# Substitutions in a nanobody against a bacterial cupin

The starting design is a 125-residue nanobody modelled against a bacterial mannose-6-phosphate isomerase-like protein of the cupin superfamily. All structures and changes in binding described here are computed, not measured.

Target sequence: MKVGIYGPRGHDPQGPHIRDEIYVIISGTGTFVKNDERRPFQPLDLLFVEAGATHRFEDFTEDFATWVLFWGPKGGEMLSTSFKN

Starting nanobody: EVQLVESGGGVVQPGGSLRLSCAASGFTSRFSINYWYRQAAGIERELIAYISPFQPPYYVDSVKGRFTISRDNSENTMYLQMNSLRAEDTGLYYCARNSVAFIDDPPEPPDIDHWGQGTLVTVSS

Numbering runs sequentially along each chain and follows no antibody scheme. The binder's CDR3 lies along the target's first strand, with A101 and I103 making backbone hydrogen bonds to target I5 and V3. Binder V100 covers target G4, Y6 and V68, F102 meets K2 and F70, I103 reaches W67, and D111 forms a salt bridge with R19. In CDR1, T28 and R30 pair with the backbone of target R9 and G7. Binder F31 and the CDR2 residue F54 both rest against target I5.

Each variant is made from, and compared with, the best design so far, called the working design.

## T28Y/D104F/D111S

The T28Y/D104F/D111S variant is expected to bind about as well as the starting design. Y28 keeps the backbone bond to target R9 and also leans against that residue, but F104 loses touch with target K2, and S111 gives up the salt bridge to R19. Gains and losses may cancel, and the starting design stays.

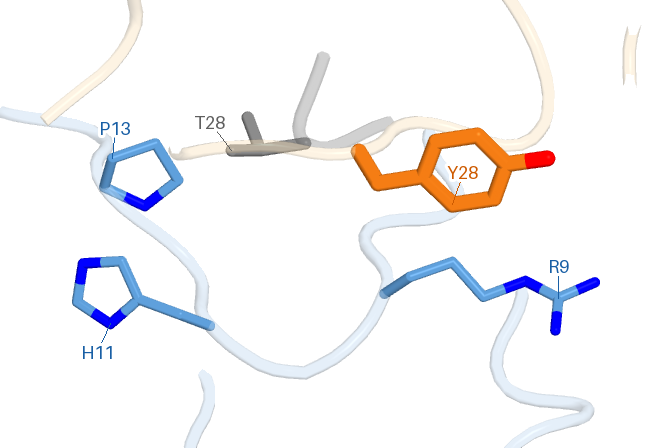
T28Y beside target R9, H11 and P13, with the old side chain gray, the new one orange and target residues blue. The close-ups each come from a single predicted structure, whose polar contacts are dashed; a bond that most other predictions lack is treated as absent in the text.

## S32D/D104N

The predicted effect of S32D/D104N on binding is favorable. Where D104 lay against target K2, the neutral N104 contacts V3 and hydrogen-bonds to the backbone of M1 and V3. Elsewhere, binder F31 gains target Y6, while T28 loses its bond to R9.

Asparagine's amide can donate hydrogen bonds that a carboxylate cannot, and position 32 has no lasting target contact before or after. N104 is therefore the likelier contributor, though it is not tested alone. Both substitutions are kept.

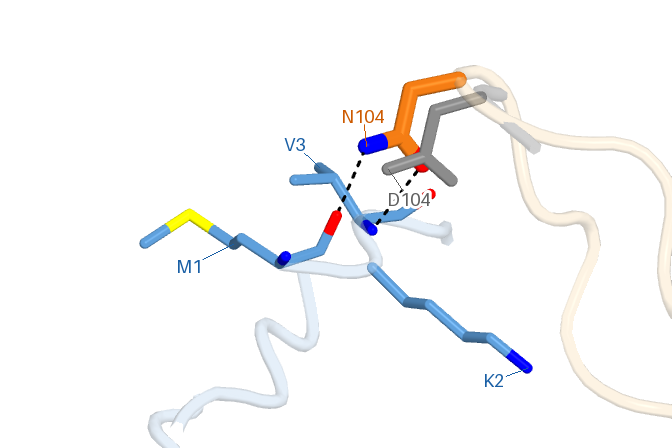
D104N beside target M1, K2 and V3.

## F27W

F27W gives a predicted gain in affinity. The phenylalanine touches target P8 and P13. Tryptophan keeps these, adds Y6 and H11, and hydrogen-bonds to the backbone of R9 and H11, although binder F31 lets go of Y6. A larger ring with an NH donor appears to suit this target loop, and W27 joins the working design.

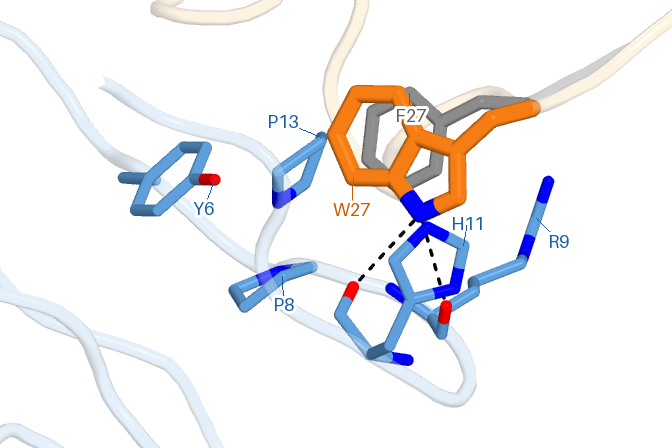
F27W with target Y6, P8, R9, H11 and P13.

## A101M/N104M/D111M

This variant is expected to bind far more weakly than the working design. M101 retains the backbone bond to target I5, and M111 loses only what had become a slight contact with K2. M104 pairs with the backbone of target V3, but the bond to M1 is gone. Binder F54 and I103 also lose their packing against target I5 and V3. Removing the amide or crowding position 101 could each be responsible.

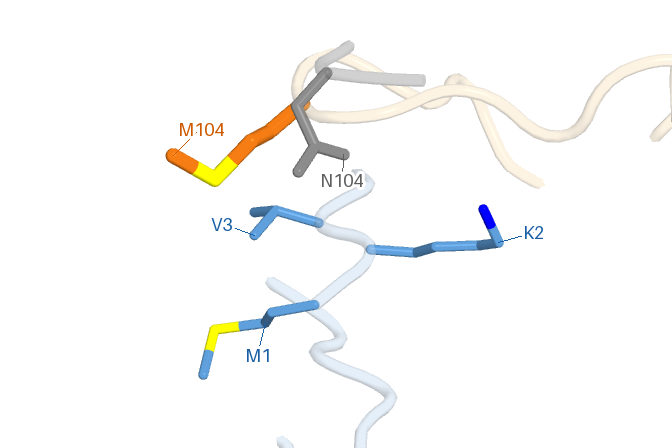
N104M beside target M1, K2 and V3.

## F31L/V100T/D105K

The modelled effect on binding is strongly unfavorable. L31 keeps target G7 but loses I5 and A65, while T100 keeps G4 but loses Y6 and V68. K105 comes against target K2, a like charge, and binder W27 loses part of its hold on the loop. Poorer hydrophobic coverage is a plausible cause, though the three effects cannot be separated.

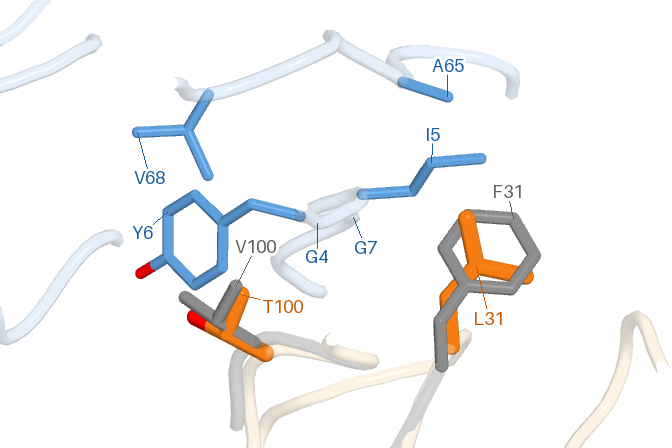
V100T and F31L with target G4, I5, Y6, G7, A65 and V68.

## F31I

F31I brings a large predicted loss of affinity. Isoleucine still meets target I5 but no longer reaches G7 or A65. As in the leucine-containing variant, binder W27 loses target Y6, P8 and the bond to R9. The flat ring of F31 seems both to cover the target and to support the rest of CDR1.

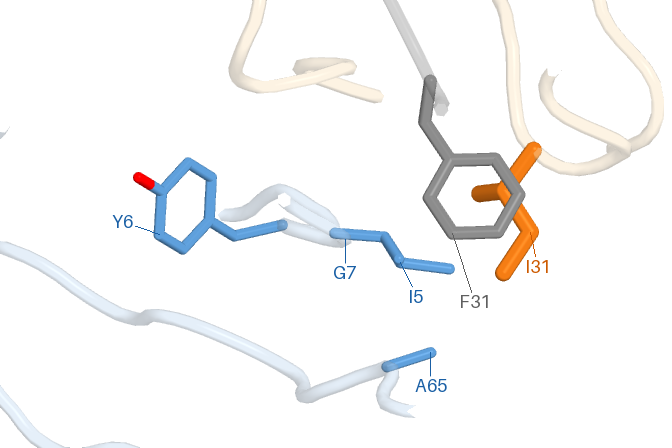
F31I with target I5, Y6, G7 and A65.

## T28W/F102S

Much weaker binding is predicted for T28W/F102S. Despite its size, W28 only grazes target G7, P8 and R9. S102 gives up the ring's contacts with target K2 and F70, and binder R30 no longer rests against D63. Losing the aromatic side chain at 102 is the more evident explanation.

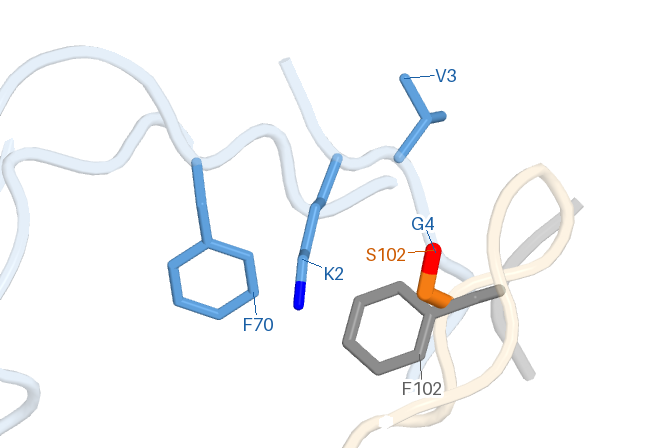
F102S with target K2, V3, G4 and F70.

## F102D

On its own, F102D is computed to be highly unfavorable for binding. The nanobody can no longer be placed reliably, so its new contacts are unknown. A short, charged side chain is probably a poor replacement for a ring against target F70, even with the positive K2 nearby.

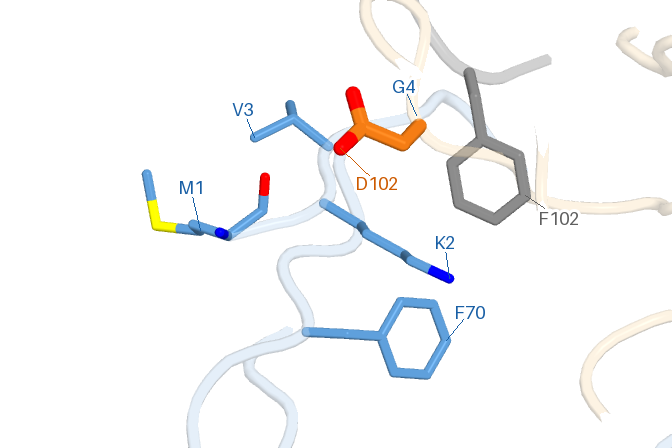
F102D with target M1, K2, V3, G4 and F70.

## W27F/S29Y

Predicted affinity falls sharply with W27F/S29Y. Of the tryptophan's loop contacts, F27 retains only a faint touch on target R9. Y29 makes no lasting contact where serine skimmed target G7, P8 and R9. The nanobody shifts, and its R30 loses the backbone bond to G7. Either substitution could unsettle CDR1.

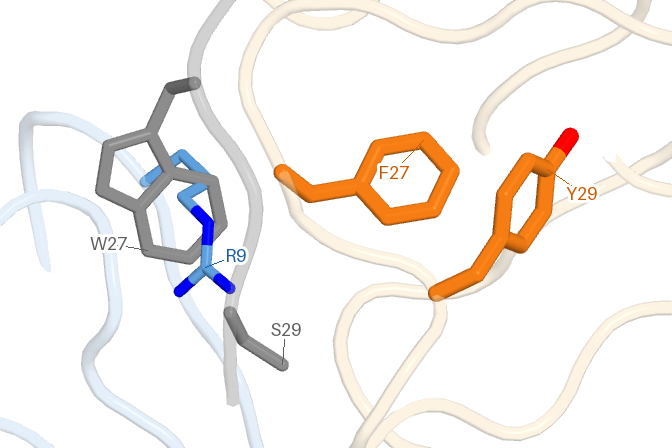
W27F/S29Y near target R9, with the old binder overlaid on the new pose.

## S29R/F102E/N104F

This variant is expected to bind far more weakly than the working design. Its position on the target is too uncertain for contacts to explain the result. It does remove the N104 amide and put an acid at 102, and the F102D result suggests that the latter could be enough.

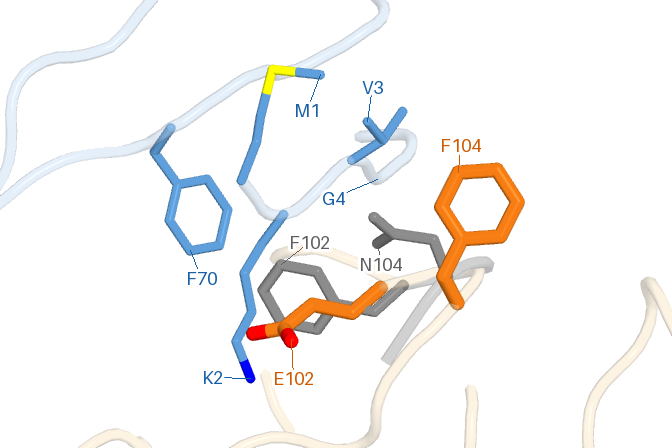
F102E and N104F with target M1, K2, V3, G4 and F70.

## R30F/S99N/A101P

The predicted effect on binding is very unfavorable, and no dependable arrangement of the complex emerges. In the working design, R30 contacts target G7, R9 and D63 and hydrogen-bonds to the backbone of D63 and F64, whereas S99 is peripheral. Phenylalanine lacks arginine's side-chain donors, and proline at 101 has no backbone NH for pairing with target I5. Either change might disrupt the interface.

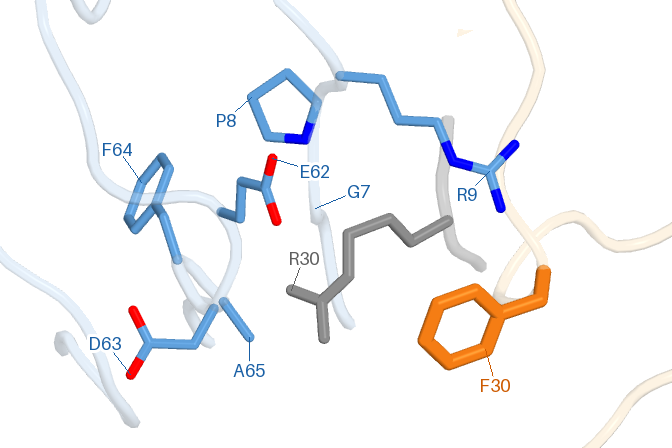
R30F overlaid on the earlier pose, with target G7, P8, R9, E62, D63, F64 and A65.

## S29I

S29I leads to a large loss in predicted affinity. Serine only skims the target loop, yet with isoleucine the nanobody shifts and its W27 loses target Y6, P8 and the bond to R9. I29 itself finds no stable contact. Together with the tyrosine and arginine variants, this suggests that CDR1 needs a small residue here to keep its shape.

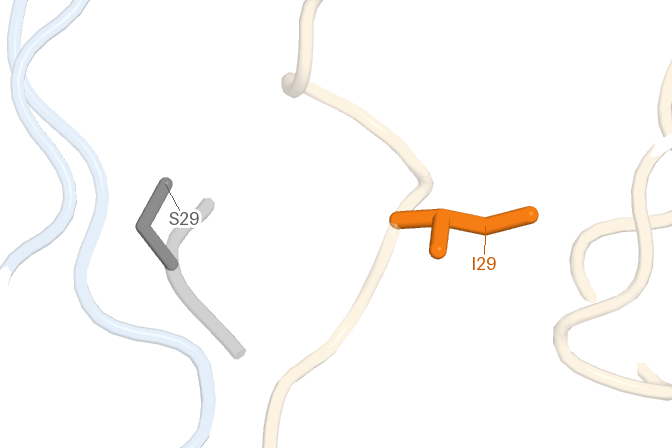
S29I, with the old binder overlaid on the new pose.

## W27F/S99D/I103D

Binding is expected to be much weaker with W27F/S99D/I103D. F27 meets target Y6, P8 and P13 but lacks the tryptophan's hydrogen bonds, and D99 stays peripheral. D103 loses both the backbone pairing with target V3 and the contact with W67, while neighboring N104 loses its bonds to M1 and V3. Both binder loops thus appear to loosen.

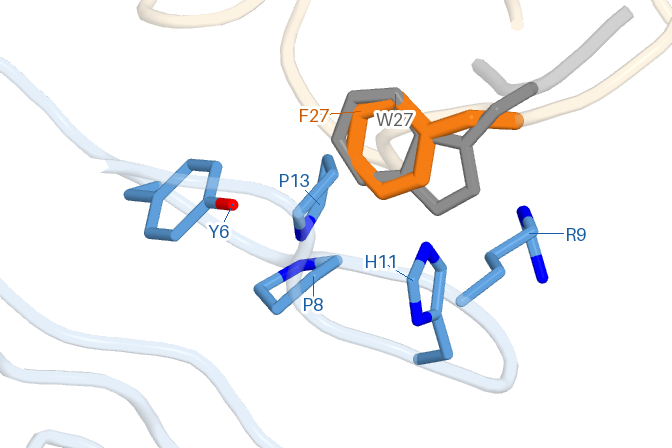
W27F with target Y6, P8, R9, H11 and P13.

## S99D/V100M/E108D

The computed effect on binding is favorable. M100 keeps target Y6 and V68 and trades G4 for F70. Binder F102 gains target V3 and G4, although I103 loses W67. D99 hardly meets the target, and position 108 has no lasting contact either way. Methionine's longer, flexible reach across the hydrophobic patch is the likeliest reason, but it is not isolated. All three substitutions are carried forward.

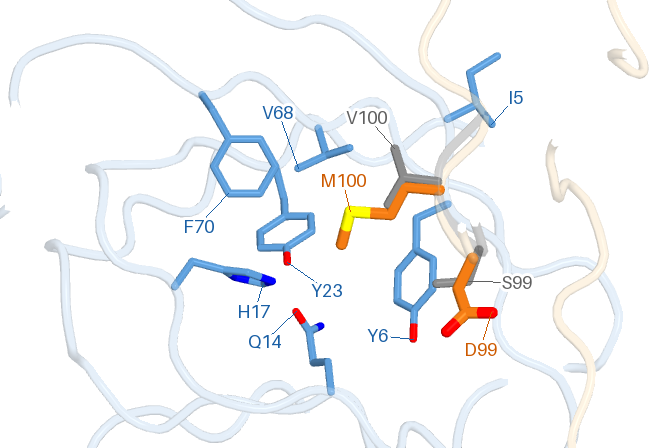
V100M and S99D with target I5, Y6, Q14, H17, Y23, V68 and F70.

## I103E

I103E gives a predicted loss of affinity. Glutamate preserves the backbone bond to target V3 but loses isoleucine's packing against it. As the aspartate variant also suggests, this position seems to prefer a nonpolar side chain.

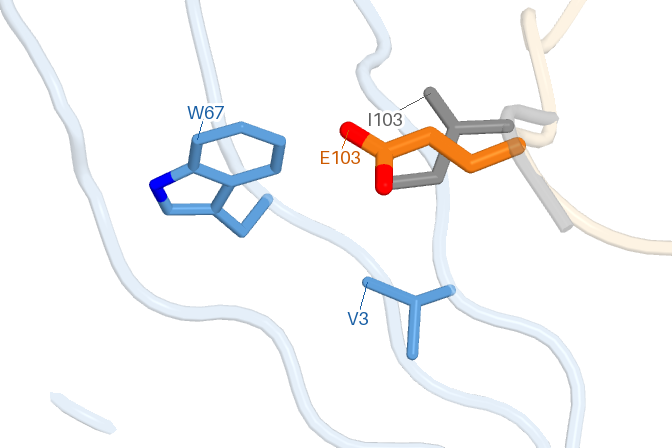
I103E with target V3 and W67.

## D99N/D111Y

The D99N/D111Y variant is predicted to bind far more weakly than the working design. N99 remains marginal, Y111 settles against target K2 where aspartate only brushed it, and binder F102 loses V3 and G4. These changes do not readily explain so large a drop. Removing two negative charges, one near K2, may matter.

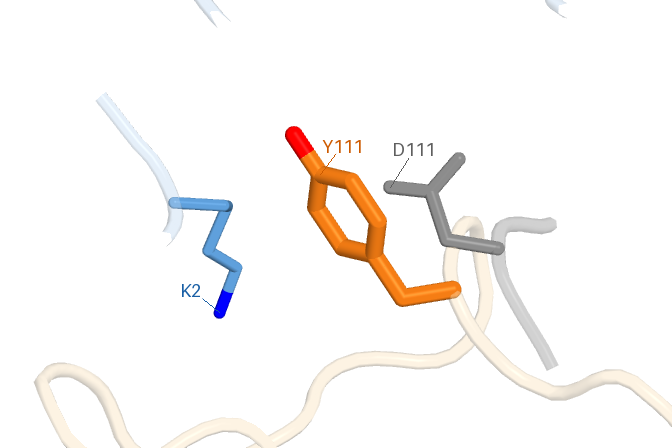
D111Y beside target K2.

## I103L/P107Y

The modelled effect of I103L/P107Y on binding is favorable. L103 keeps the backbone bond to target V3 while its packing moves from V3 to W67. Y107 lies against target K2, which proline scarcely reached. These contacts seem to outweigh binder F31's loss of target A65 and F102's loss of V3 and G4. Neither substitution can be credited alone, and both are kept.

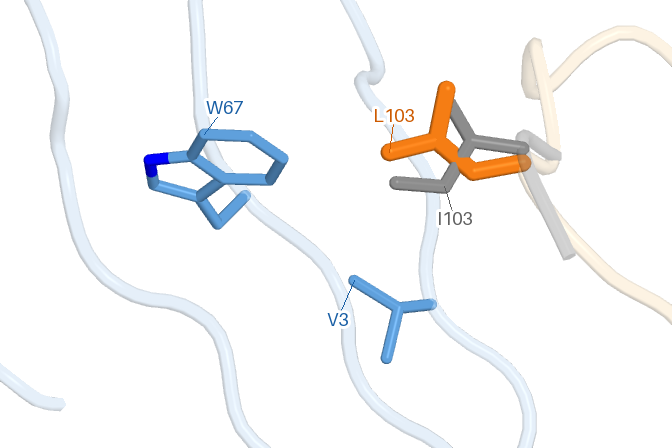
I103L with target V3 and W67.

## F27W/S32D/S99D/V100M/I103L/D104N/P107Y/E108D

The last working design, with these eight substitutions, is the best overall. It is predicted to bind far better than the start, and its interface is modelled with confidence.

Final nanobody: EVQLVESGGGVVQPGGSLRLSCAASGWTSRFDINYWYRQAAGIERELIAYISPFQPPYYVDSVKGRFTISRDNSENTMYLQMNSLRAEDTGLYYCARNDMAFLNDPYDPPDIDHWGQGTLVTVSS

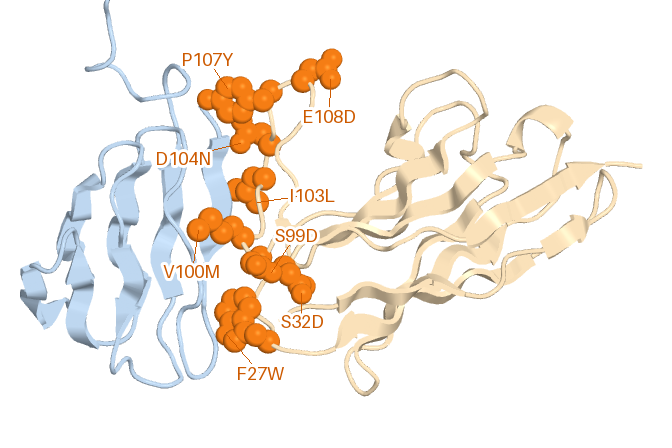
The final complex, with the target pale blue, the binder pale orange and the side chains that differ from the start as orange spheres.

## What this target wants from a binder

The predictions favor a CDR3 that pairs with the target's first strand through the backbone at 101 and 103 and covers the adjoining surface with nonpolar side chains. In the final design, M100 lies over target Y6, Y23, V68 and F70, F102 against K2 and F70, and L103 against W67. Asparagine at 104 bonds to the start of the strand, and tyrosine at 107 meets K2, though the choices at 100, 103, 104 and 107 all arrive in combinations.

In CDR1, the predictions favor tryptophan at 27 for the target loop, a small serine at 29, and phenylalanine at 31, which shares target I5 with F54. Arginine at 30 supplies hydrogen bonds to the target backbone.

They disfavor acids at 102 or 103, bulk at 29 and aliphatic replacements at 31. With less certainty, because the evidence comes from combined substitutions, they also argue against threonine at 100, proline or methionine at 101, replacing R30 or N104, and removing the negative charges at 99 and 111 together.